User: The target is a nuclear transport factor 2 family protein from Pectinatus frisingensis.

Target sequence: MTVTNGILNFVNKREIQDLVSRYILALDEKCFNNKIFETIFAAQAGVKLPSIDSACGDIDTIMNLHRTLLSQFESTHHMSSDLLVVFITSKEAAVRCNLSVIHRYNKVGKEKNGEEFLIVRDVLEGKVRQIGNKWYFFDVCIKVIYRQ

Starting binder, the first reference: PKKKIEKLEEMKKNGKYSPLMQELLSAVIEFLKAVEKGEFTEEDQDLLKRLGKHMRGDIPEEERELFDYLEKVMEELLEEAEKKRQ

Predicted structure:
Amino acid sequence: MTVTNGILNFVNKREIQDLVSRYILALDEKCFNNKIFETIFAAQAGVKLPSIDSACGDIDTIMNLHRTLLSQFESTHHMSSDLLVVFITSKEAAVRCNLSVIHRYNKVGKEKNGEEFLIVRDVLEGKVRQIGNKWYFFDVCIKVIYRQ
Amino acid sequence: PKKKIEKLEEMKKNGKYSPLMQELLSAVIEFLKAVEKGEFTEEDQDLLKRLGKHMRGDIPEEERELFDYLEKVMEELLEEAEKKRQ
């Protein structure tokens, strides 16, 4: 390796920012298919989402956990901010960002909860790893800070 | 390759460039030196490809011409590396 860590970190941080954006976009667009999720998560990953038991497993397991969480909503809008990336090695990093999510309940969810919307402020904490030339989550924990 | 290093080092020394362009110039100089020493690894080649991909949008318009030149230099480095593998 002949190039300084500054340039390496610049490139890696840009790609990790893209990864976070692609993840939350996939949720809002309901892209619950293996081709999309394989670009976001490592082959084995751990996930802890609000109000659902945590899981560790393959892409199908991770994808199905997200599908279950979002099944009560007809739409969602995720907004991320304040991304921090702390490199552990040149190929592994801890990431943290704020999430603000507006969920619109579907008919079943509205009847069960008595509300049309659920508004949540979260912190996303993740671990990402570079495999080949691409970055993937291998751990994601979403912690609720505030909900309406 | 040695003449390119000297040219780029002189440009870096004499010019006032954005911080990002300064980093790019330094990186290209180091890649050229690595090739000259036979130390231009597959990882270096990969980083060079990714660097070009992610920097174009962040380069000020007044530095675009220099960026285009540096892109050419980077493409030549990758072509040289491919030839040596064959």

Advisor: All structures and binding changes here come from a model's prediction of each variant's interface, not from measurement.

User: What does E39→R do in the binder?

Advisor: Computed binding stays about level. Neither glutamate nor arginine at this loop position keeps a lasting contact with the target, which probably explains why reversing the charge matters little. Binder E23 gains a hydrogen bond to target T4, but the reference stays.

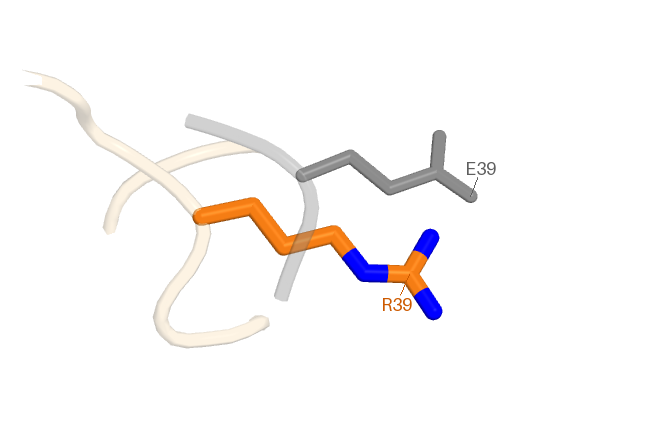
E39→R, with no target residue close enough to draw; close-ups show old side chains in gray, new ones in orange and target residues in blue. Throughout, dashed lines are the polar contacts of just the one model drawn; the discussion ignores those that don't recur across predictions.

User: What about F31→I together with L51→Y?

Advisor: Computed binding goes down, and the model cannot place the mutant reliably. In the reference, F31 in helix 2 rests against target V3, and L51 in helix 3 against target I7 and V11. A bulkier, more polar tyrosine may fit that hydrophobic patch poorly, or isoleucine may be too short. Neither substitution is kept.

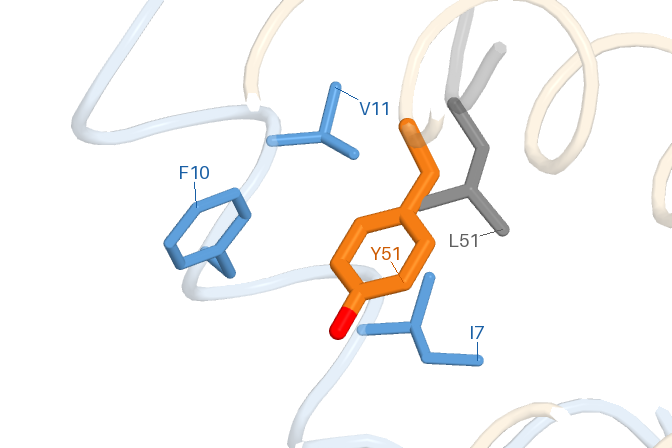
L51→Y beside target I7, F10 and V11.

User: And M55→V?

Advisor: There is no real change in computed binding. Valine touches target F10 just as methionine does, so a smaller hydrophobic side chain seems sufficient here. Binder E23 loses contact with target I7, and the reference keeps M55.

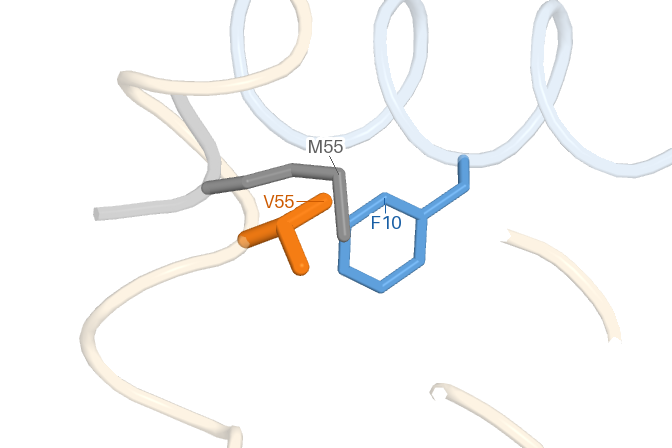
M55→V next to target F10.

User: How does H54→V fare?

Advisor: Computed binding goes up sharply. The histidine in helix 3 lies against target R14 and E15 and hydrogen-bonds to E15. Valine gives up E15, contacts V11 and R14, and hydrogen-bonds to R14 through its backbone. A compact hydrophobic group plausibly suits V11 and the carbon stretch of the arginine better. Meanwhile, target I7 trades binder E23 and L51 for A27 and L47. This mutant becomes the reference.

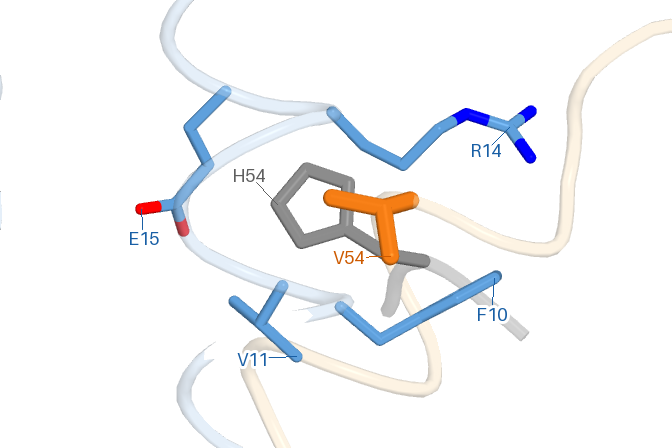
H54→V among target F10, V11, R14 and E15.

User: What happens with F31→K and D44→L?

Advisor: The pair sends computed binding far down. In the reference, F31 contacts target I7, while D44 only grazes target M1. Neither new side chain holds on to the target, and binder A27 also loses I7. Replacing a hydrophobic ring with a charge is a plausible cause, though the two effects cannot be separated. Both are dropped.

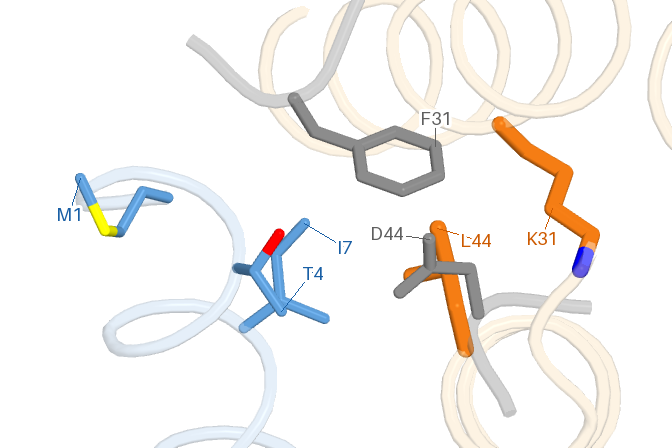
F31→K and D44→L with target M1, T4 and I7.

User: And L47→P with L51→I?

Advisor: Computed binding goes down steeply, with no dependable bound arrangement. Both leucines sit in helix 3, L47 against target I7, L8 and V11, and L51 against F10 and V11. Proline lacks the backbone NH that a helix needs, and isoleucine branches closer to the backbone than leucine, so either could disturb this hydrophobic face. The leucines stay.

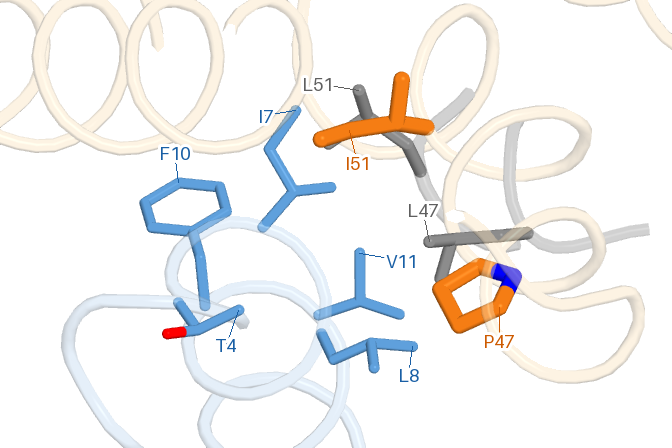
L47→P and L51→I facing target I7, L8, F10 and V11.

User: What comes of A27→S plus R50→V?

Advisor: Computed binding goes down by a wide margin, and the binder's placement becomes uncertain. A27 touches target G6 and I7. R50 lies along target V11 and N133, hydrogen-bonds to N12 and forms a salt bridge with E15. Valine cannot make those polar bonds, and serine brings a hydroxyl to a nonpolar spot, so both may contribute. The reference is unchanged.

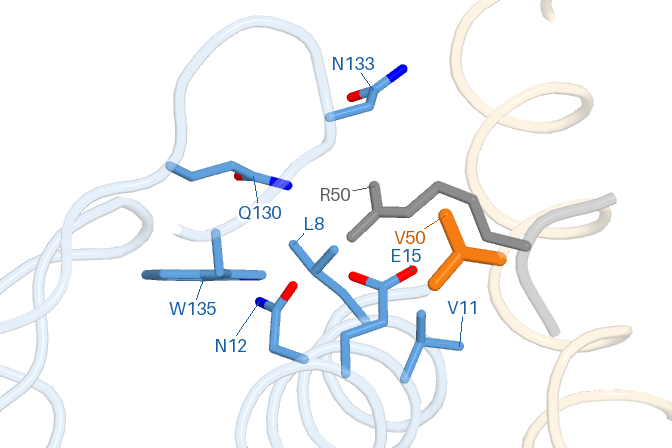
R50→V laid onto the earlier design's pose, near target V11, N12, E15 and N133.

User: What about A27→F?

Advisor: Computed binding goes up. Where alanine touches target G6 and I7, phenylalanine spans I7 and F10, probably covering more of the hydrophobic surface of the target's helix. Binder E23 also reaches F10, and binder E30 gains hydrogen bonds to the side chain and backbone of target T4. The reference now carries V54 and F27.

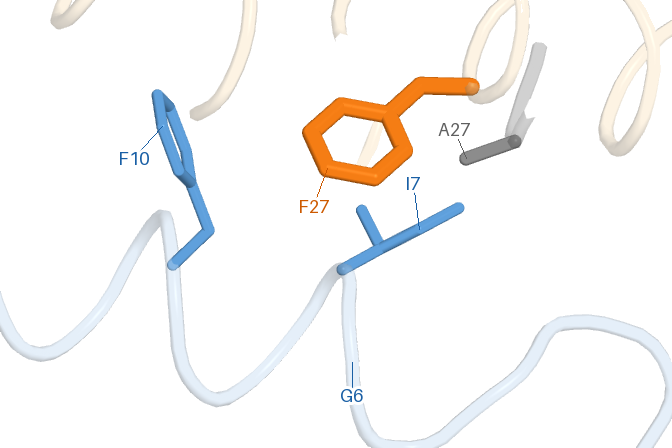
A27→F with target G6, I7 and F10, the old binder laid onto the new pose.

User: How does D46→S turn out?

Advisor: It takes computed binding a long way down. Serine in helix 3 keeps the aspartate's hydrogen bond to target N133, so the local contact does not explain the loss. The binder sits differently: its E23 and F27 leave target F10, and F27 picks up M1 and V3. D46 is retained.

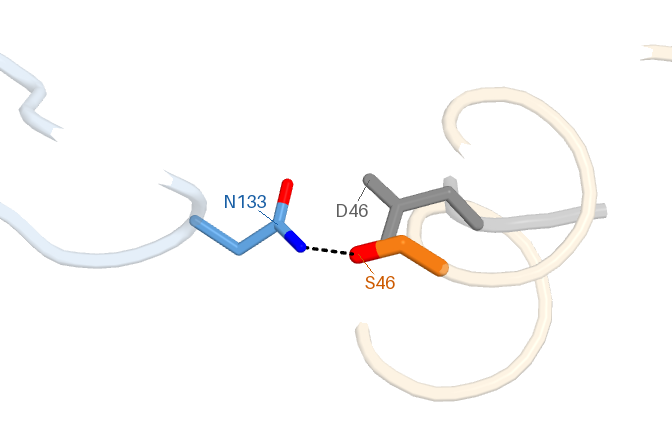
D46→S beside target N133.

User: And S26→A combined with G57→E?

Advisor: Computed binding goes down heavily. Neither position engages the target consistently, before or after. Yet the binder moves, with its L20, E23 and F27 all losing target F10, and L20 and E23 turning to I7. Uncovering F10 may be the cost, but the contacts do not show which substitution prompts the move. Neither is carried forward.

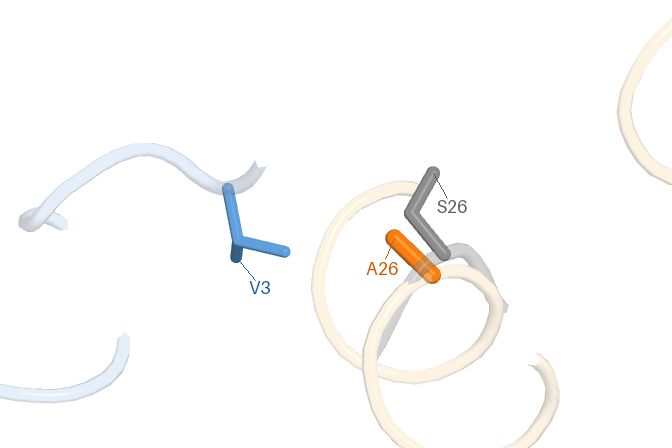
S26→A near target V3, the old binder laid onto the new pose.

User: What do D46→Q and L47→E do together?

Advisor: They drive computed binding far down and leave no trustworthy model of the complex. D46 hydrogen-bonds to target N133, which glutamine could in principle also do. Glutamate, however, puts a charge where L47 meets the hydrophobic target residues I7, L8 and V11. That looks unfavorable, although position 46 is also sensitive on its own. The reference stands.

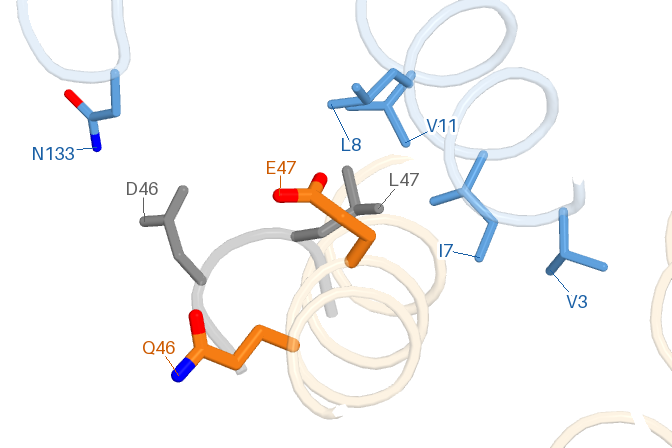
D46→Q and L47→E with target I7, L8, V11 and N133.

User: What about L24→F?

Advisor: Down goes computed binding, by a large amount. Neither side chain at this helix 2 position has a persistent target contact, so the effect is probably indirect, perhaps from crowding within the binder. In the altered arrangement, binder E23 and F27 lose target F10, while F27, F31 and A34 meet target M1. L24 stays.

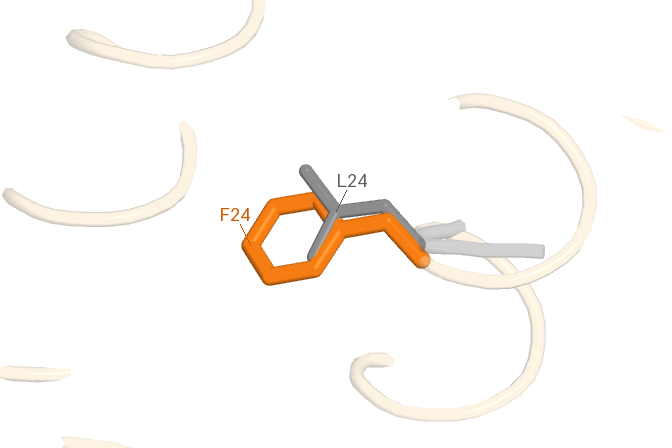
L24→F, the old binder laid onto the new pose, with no target residue near enough to show.

User: And E23→L?

Advisor: Computed binding holds roughly steady. Leucine in helix 2 contacts target F10, as glutamate does, and binder L47 adds a contact with target M1. The carbon portion of glutamate may already do what leucine can against the ring. The reference keeps E23.

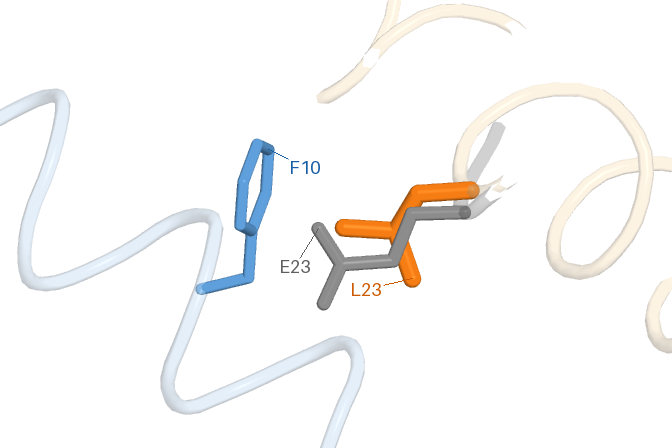
E23→L against target F10.

User: What does D44→E do?

Advisor: Computed binding goes down. Aspartate at this helix 3 position contacts target T2 and V3 and hydrogen-bonds to T2. Glutamate instead touches M1 and V3 and bonds to the V3 backbone, while binder E39 loses its contact and backbone hydrogen bond with T2. The charge is the same, so the extra length seems to spoil the hold on T2. D44 remains.

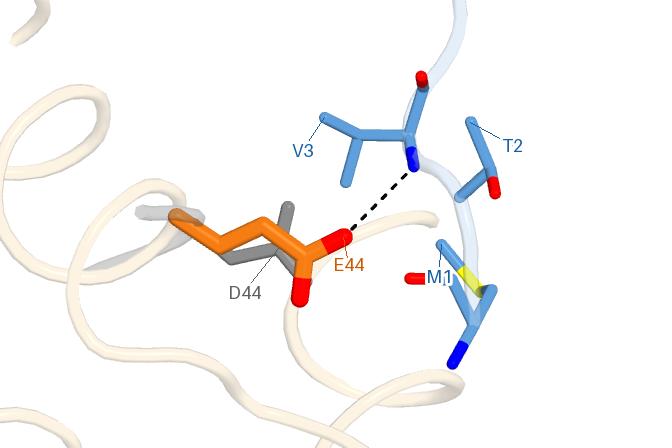
D44→E alongside target M1, T2 and V3.

User: How about T41→A?

Advisor: Computed binding goes down markedly. This loop threonine only brushes target T2, and alanine keeps no regular contact, which seems too small a difference to explain the result. Threonine may help shape the turn into helix 3. The binder settles differently, with E23 and F27 off target F10 and F31 and A34 on target M1. The substitution is discarded.

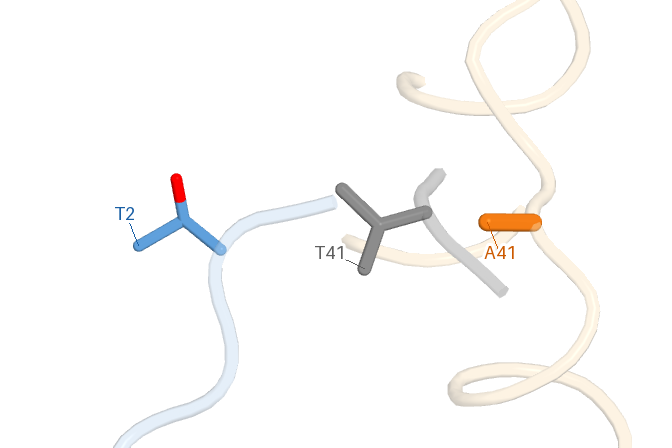
T41→A near target T2.

User: What about E23→L together with D58→E?

Advisor: With this pair, computed binding goes up. L23 contacts target F10, as E23 does. In helix 3, E58 preserves the aspartate's salt bridge to target R14 and also lies against that side chain, presumably thanks to its added length. Since E23→L alone is about neutral, the gain likely comes from D58→E, by itself or with L23. Both join the reference.

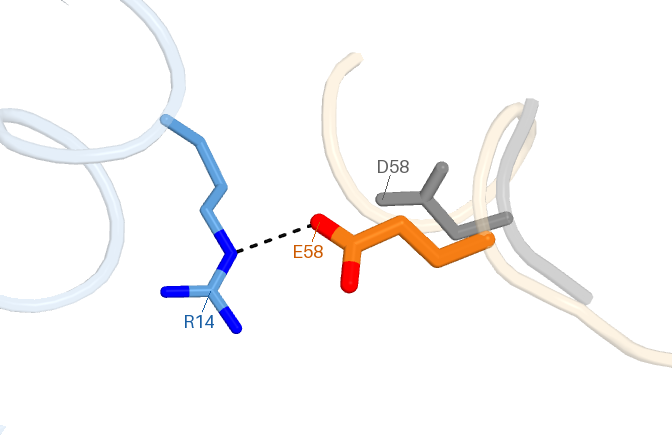
D58→E beside target R14.

User: And F31→L?

Advisor: Computed binding goes down. Phenylalanine reaches target V3 and I7, whereas leucine holds neither. The binder repositions, with its L23 and F27 leaving target F10 and its E30 losing the hydrogen bond to the target T4 backbone. Hydrophobicity alone appears insufficient here, and the ring's size or shape probably matters. F31 is kept.

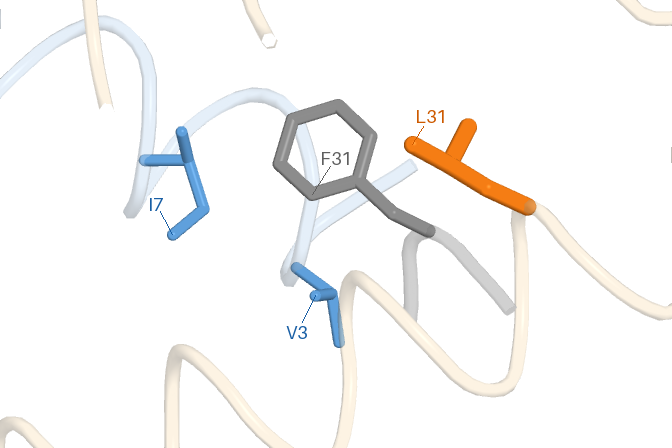
F31→L with target V3 and I7.

User: What does L47→R do?

Advisor: Computed binding goes down drastically, and the model finds no convincing way to seat the binder. L47 nestles among target M1, I7, L8 and V11, all hydrophobic. Arginine would bring a long, charged side chain into that cluster, probably at a steep cost in fit and lost hydration. The reference is unchanged.

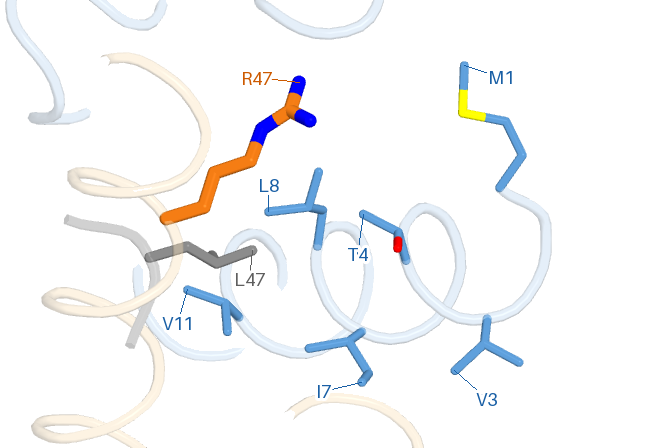
L47→R among target M1, I7, L8 and V11.

User: Which design is best overall?

Advisor: The one carrying E23→L, A27→F, H54→V and D58→E. Its computed binding is far above the starting binder's, and its interface is predicted with confidence.

Final sequence: PKKKIEKLEEMKKNGKYSPLMQLLLSFVIEFLKAVEKGEFTEEDQDLLKRLGKVMRGEIPEEERELFDYLEKVMEELLEEAEKKRQ

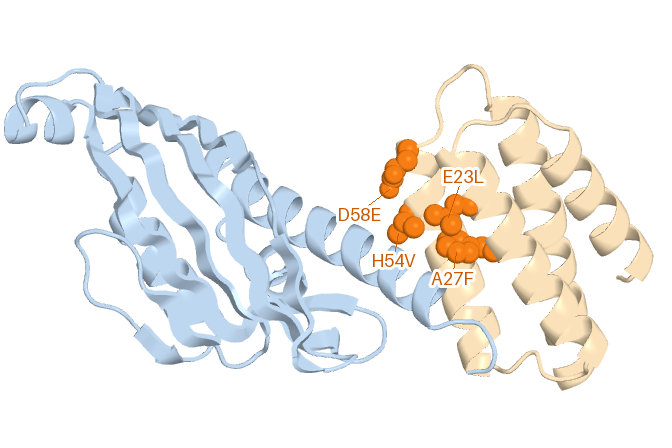
The whole final complex, with the target in pale blue, the binder in pale orange and side chains that differ from the start as orange spheres.

User: What does this target want from a binder?

Advisor: The predictions favor hydrophobic cover for target V3, I7, L8, F10 and V11. In binder helix 2, that means aromatic rings at 27 and 31, with L20 and L23 alongside target F10. In helix 3, it means leucines at 47 and 51 and a compact valine at 54. There is some latitude at 23, which accepts glutamate or leucine, and at 55, which accepts methionine or valine.

Around that core, they favor polar side chains of matching length and charge. Binder R50 pairs with target N12 and E15, E58 with R14, D46 with N133, E30 with T4, and D44 with T2. The longer acid appears to suit 58, and the shorter one 44.

The predictions argue against charge or proline at 47, against giving up the ring at 31, and against shrinking D46. Even binder positions with little or no target contact, such as L24 and T41, call for care. Several mutants with lower computed binding pull F27 off target F10, so the models favor a binder that keeps that ring covered.